Designing a nanobody against a DUF7352 domain-containing protein

The target was a DUF7352 domain-containing protein from Bacteroidota: MNTIHKFILPMKEESTITMPFGARIIKGENQEGFVAIWAIINTAAPSVDRHFRLYKTGQEIKETPEKLVFIGRADIHVGMDIGMHIFELI

The starting nanobody, numbered sequentially rather than by an antibody scheme, was: QVQLQESGGGLVQAGSSLRLACAATGSTSNILKMGWYRQAPGKQRGMVAIILDDGSTYYADSVKGRFTISRDNAKNTVYLQMNSLKPEDTATYYCHALSLIYTYGESDLKSYWGQGTQVTVSS

All structures, and all gains and losses in binding, were computed rather than measured.

The first trial was Asp108→Phe, in the binder's CDR3. The aspartate had packed against target Lys6, formed a salt bridge with it and hydrogen bonded to target Gln31. With the starting sequence as the baseline, the mutation sharply lowered predicted affinity. The mutant could not be placed reliably on the target, so its contacts were uncertain, but a phenyl ring can make neither polar interaction, which probably contributed. The starting design remained the parent sequence, the best so far and the basis for the next mutation.

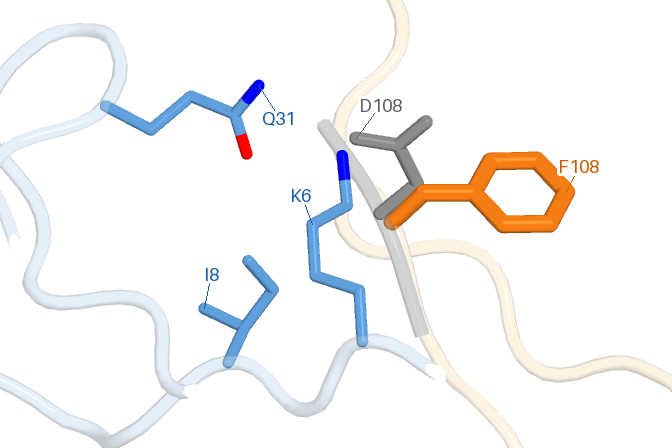
Asp108→Phe, with the old side chain in gray, the new one in orange and target Lys6, Ile8 and Gln31 in blue. The close-ups each come from a single predicted structure, whose polar contacts are dashed; some don't hold up in repeat predictions, and the text doesn't count them.

Trial 2 was Leu52→Tyr, in CDR2, where the leucine had made no consistent contact with the target. Adding this mutation was predicted to make binding tighter, and it was carried forward. The tyrosine lay against target Met11, Gly33, Phe34 and Val78 and hydrogen bonded to the Gly33 backbone. Its longer side chain probably reached a largely nonpolar patch that leucine had missed, with the ring supplying packing and the hydroxyl a polar anchor.

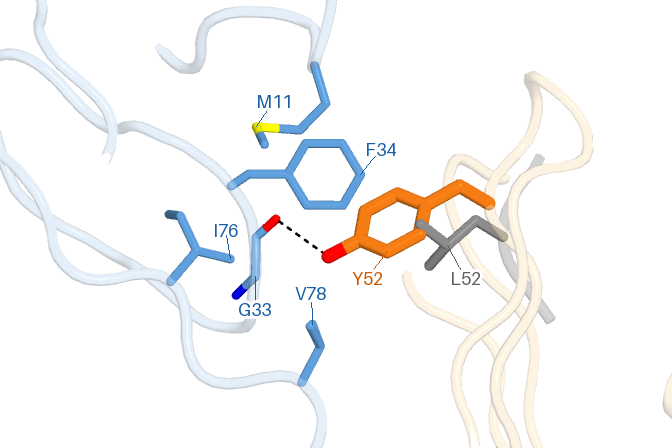
Leu52→Tyr beside target Met11, Gly33, Phe34, Ile76 and Val78.

Trial 3, Tyr58→Ser, replaced a CDR2 ring that had rested on target Val78 and Ile82. With serine swapped in, the nanobody ended up a weaker predicted binder than the parent sequence, so Tyr58 stayed. Serine only grazed target Val78 and Gly79, and binder Tyr52 and Asp108 lost their hydrogen bonds to target Gly33 and Gln31, respectively. It was probably too small and polar to cover this hydrophobic surface.

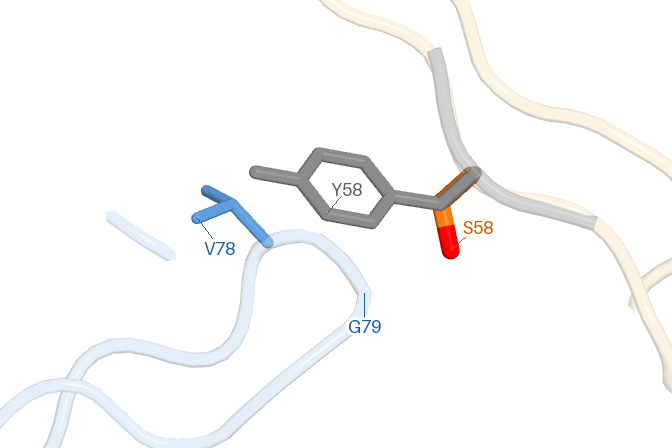
Tyr58→Ser near target Val78 and Gly79, with the old binder superimposed on the new pose.

Trial 4 was Lys33→Arg, in CDR1. The lysine had hydrogen bonded to the backbone of target Glu32 and touched target Phe34. What the mutation did was boost predicted binding, and it joined the parent sequence. Arginine made the same contacts, while binder Tyr58 gained packing with target Met80 and binder Ser111 lost a hydrogen bond to target Glu32. The contacts gave no clear explanation, although the broad guanidinium group may have offered better hydrogen bond geometry.

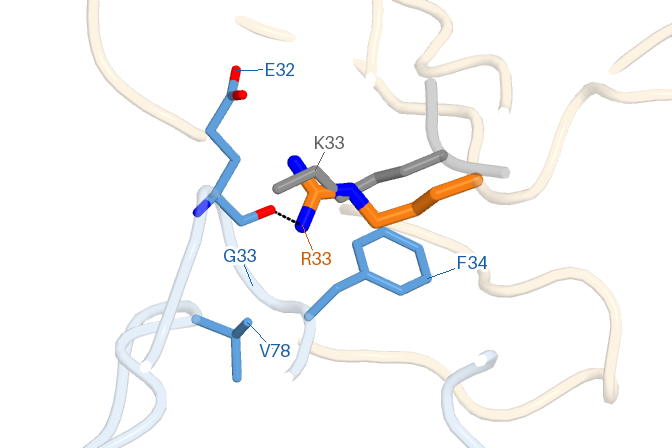
Lys33→Arg with target Glu32, Gly33, Phe34 and Val78.

Trial 5, Asp108→Trp, returned to the aspartate that paired with target Lys6 and Gln31. Relative to the parent sequence, it lowered computed affinity and was discarded. Tryptophan still leaned on Lys6, but the salt bridge and hydrogen bond were gone, and binder Leu109 lost touch with target Gln31. Packing along the lysine apparently could not replace pairing with its charge.

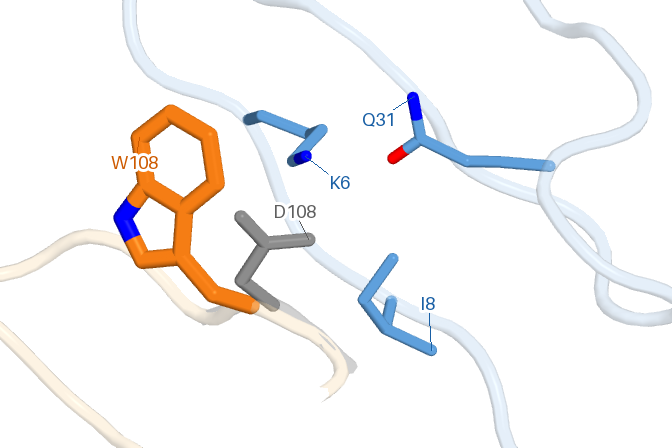
Asp108→Trp with target Lys6, Ile8 and Gln31.

Trial 6 was Leu98→Phe, at a CDR3 residue that had sat against target Glu32 and Phe34. Adding it to the binder was expected to tighten binding, and it was kept. Phenylalanine touched the same residues, while binder Tyr52 lost contact with target Val78. No new partner accounted for the gain, but an aromatic ring may have fitted against target Phe34 better than the branched leucine had.

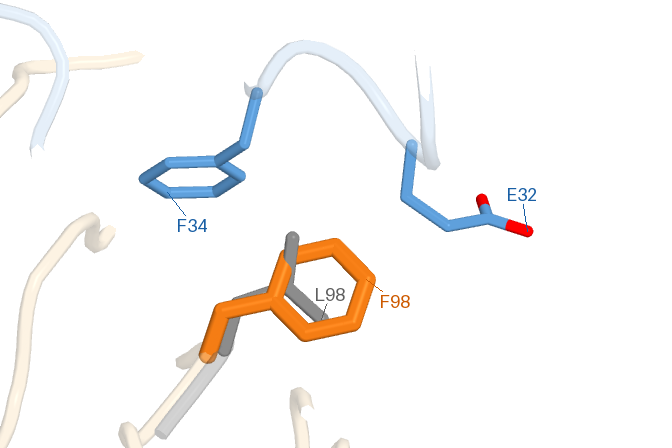
Leu98→Phe beside target Glu32 and Phe34.

Trial 7 was Tyr52→Lys. In the parent sequence, this tyrosine contacted target Met11 and Phe34 and hydrogen bonded to the backbone of target Gly33. The swap left a far weaker predicted binder, and Tyr52 was retained. Lysine found no lasting partner, and binder Tyr58 lost its hydrogen bond to target Lys56 and its packing with Ile82, though it now touched Gly79. Length alone seemed insufficient, as a flexible, charged chain was probably a poor match for this nonpolar patch.

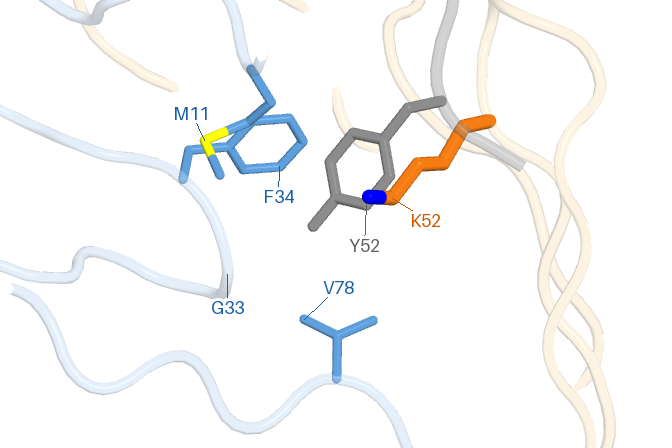
Tyr52→Lys with target Met11, Gly33, Phe34 and Val78.

Trial 8, Leu100→Ser, changed a CDR3 leucine that had packed against target Ile8. Its effect was to reduce modelled binding, and it was dropped. Serine held no regular contact with the target. A new hydrogen bond from the backbone of binder Gly105 to target His5 apparently did not make up for the lost hydrophobic packing.

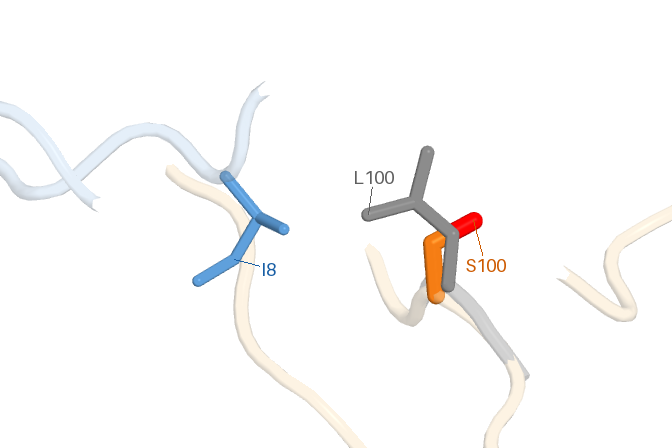
Leu100→Ser next to target Ile8.

Trial 9 was Glu106→Tyr, also in CDR3. The glutamate had lain against target His5 and hydrogen bonded to the backbone of target Lys6. Compared with the parent sequence, the mutation lowered predicted affinity and was not kept. Tyrosine preserved the His5 contact but not the hydrogen bond. A carboxylate is a good acceptor for a backbone amide, and losing that interaction was the likely cost.

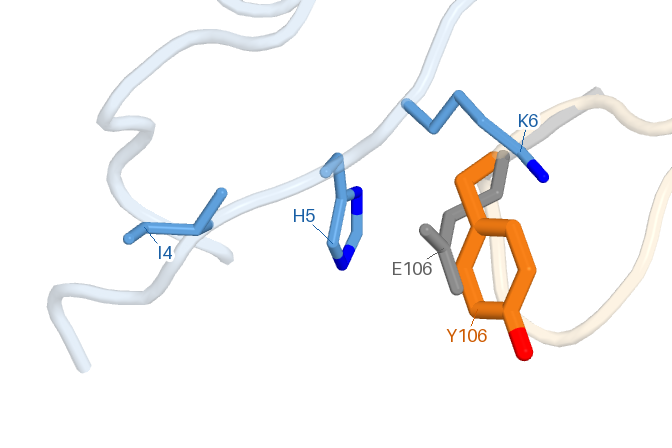
Glu106→Tyr with target Ile4, His5 and Lys6.

Trial 10, Leu100→Trp, put a larger side chain where leucine had met target Ile8. Adding it was predicted to weaken binding, so the parent sequence stood. Tryptophan still reached Ile8, and the backbone of binder Gly105 bonded to target His5, but binder Glu106 lost its hydrogen bond to the target Lys6 backbone. The bulky indole may have shifted the neighboring stretch of CDR3.

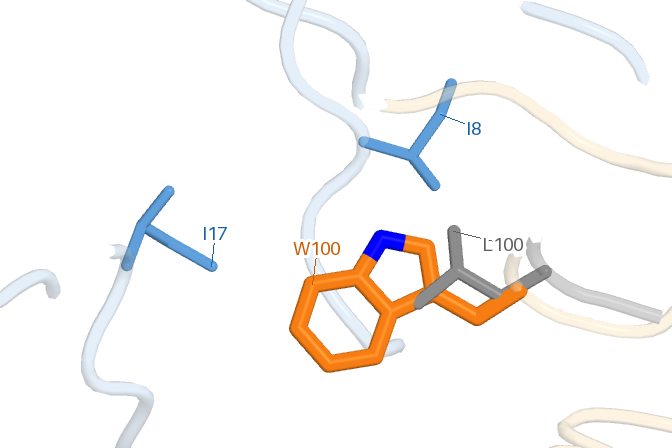
Leu100→Trp near target Ile8 and Ile17.

Trial 11 was Asp108→Tyr, again replacing the partner of target Lys6 and Gln31. With tyrosine in place, the design came out a weaker binder in the prediction and was set aside. The ring only brushed target Lys6 and Ile8, and binder Glu106 lost its bond to the target backbone. New hydrogen bonds from binder Tyr102 to target Thr18 and from binder Gly105 to target His5 seemingly could not offset the missing polar interactions.

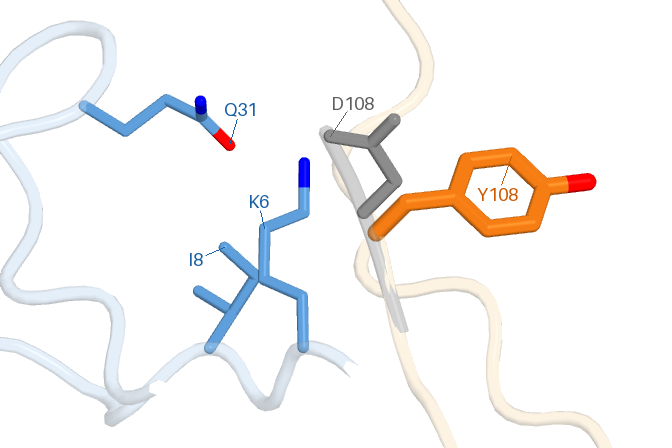
Asp108→Tyr beside target Lys6, Ile8 and Gln31.

Trial 12, Asp108→Ser, placed a small polar residue at the same site, opposite target Lys6 and Gln31. What this did was reduce computed binding, and the aspartate stayed. Serine made only glancing contact with target Lys6 and Ile8. Since a small replacement had fallen short along with the aromatic ones, the shared problem was probably loss of the carboxylate rather than bulk alone.

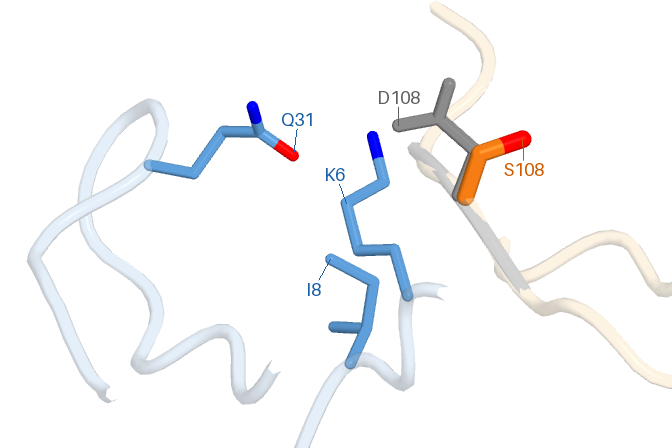
Asp108→Ser near target Lys6, Ile8 and Gln31.

Trial 13 was Leu32→Gly, in CDR1, where the leucine had rested on target Phe34. Taking the parent sequence as the baseline, the mutation lowered expected affinity and was rejected. Glycine scarcely reached Phe34, and binder Glu106 lost its bond to the target backbone, although some packing appeared elsewhere. Removing the side chain probably uncovered part of the target's ring and may have loosened CDR1.

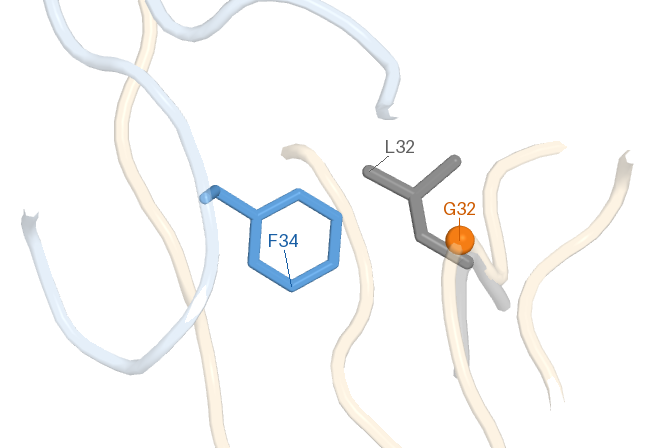
Leu32→Gly beside target Phe34.

Trial 14, Leu109→Ile, altered a CDR3 residue nestled against target Ile8, Gln31 and Phe34. Introducing it was predicted to make binding weaker, and leucine was retained. Isoleucine had the same partners, so the contacts did not explain the result. Branching closer to the backbone may have made the fit less comfortable.

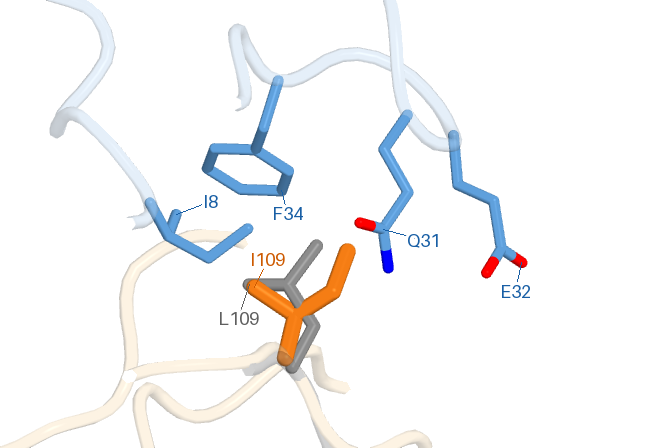
Leu109→Ile with target Ile8, Gln31, Glu32 and Phe34.

Trial 15 was Leu100→Phe, another replacement for the leucine on target Ile8. After this swap the nanobody was a much weaker predicted binder, and the mutation was discarded. Phenylalanine kept the Ile8 contact, and the backbone of binder Gly105 again bonded to target His5, leaving the size of the loss unexplained. Together with serine and tryptophan, it suggested that this site needed leucine's shape as well as its hydrophobicity.

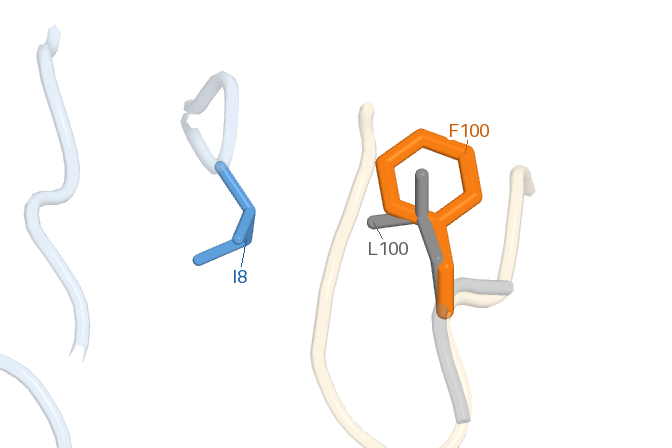
Leu100→Phe next to target Ile8.

Trial 16, Glu106→Trp, replaced the glutamate that touched target His5 and bonded to the target Lys6 backbone. Its effect was to reduce predicted binding, and the parent sequence was unchanged. Tryptophan packed against both residues but lacked the hydrogen bond. As with tyrosine, aromatic surface appeared to be a poor trade for a well-placed acceptor.

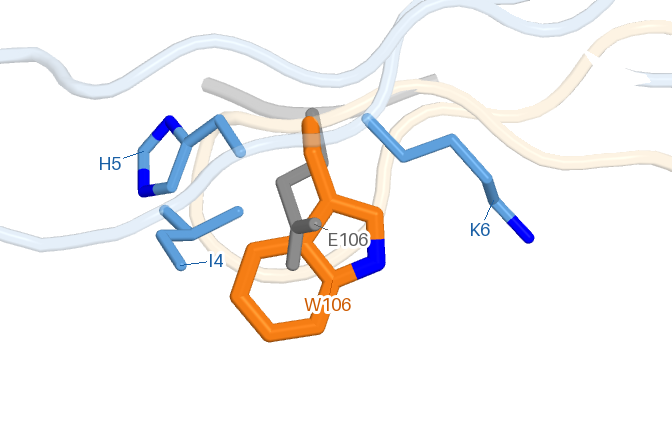
Glu106→Trp with target Ile4, His5 and Lys6.

The best design overall carried Lys33→Arg/Leu52→Tyr/Leu98→Phe. Its interface was modelled with confidence, and it was predicted to bind far better than the starting nanobody. Its sequence was: QVQLQESGGGLVQAGSSLRLACAATGSTSNILRMGWYRQAPGKQRGMVAIIYDDGSTYYADSVKGRFTISRDNAKNTVYLQMNSLKPEDTATYYCHAFSLIYTYGESDLKSYWGQGTQVTVSS

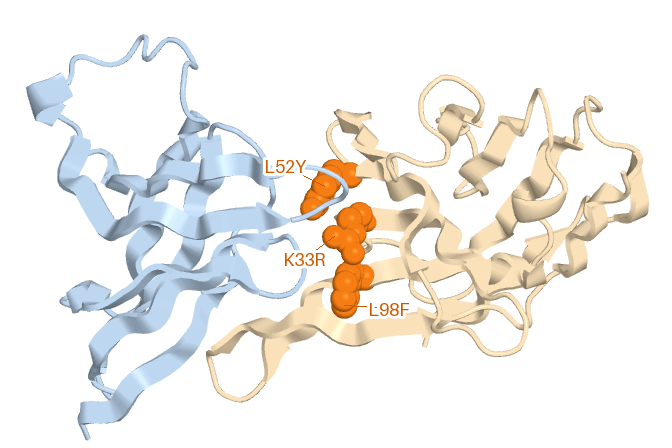
The final complex, with the target in pale blue, the binder in pale orange and the side chains that differ from the start as orange spheres.

The predictions favored a binder that surrounded target Phe34 and covered the nearby nonpolar surface. On the binder, that meant a tyrosine at 52 to combine packing with a hydrogen bond to the target backbone, a phenylalanine at 98, an arginine at 33 and leucines at 32 and 109. Binder Tyr58 covered target Val78, Met80 and Ile82, and binder Met47 and Ile50, which were never varied, also touched Val78.

Along the target strand from His5 to Ile8, the predictions favored specific polar partners. Binder Asp108 paired with target Lys6 and nearby Gln31, while binder Glu106 and the unvaried Ser107 bonded to the strand's backbone, and binder Leu100 supplied aliphatic packing on target Ile8. The changes to avoid, on these estimates, were giving up either carboxylate, putting an aromatic ring at 100, a lysine at 52 or an isoleucine at 109, and shrinking the side chains at 32, 58 or 100.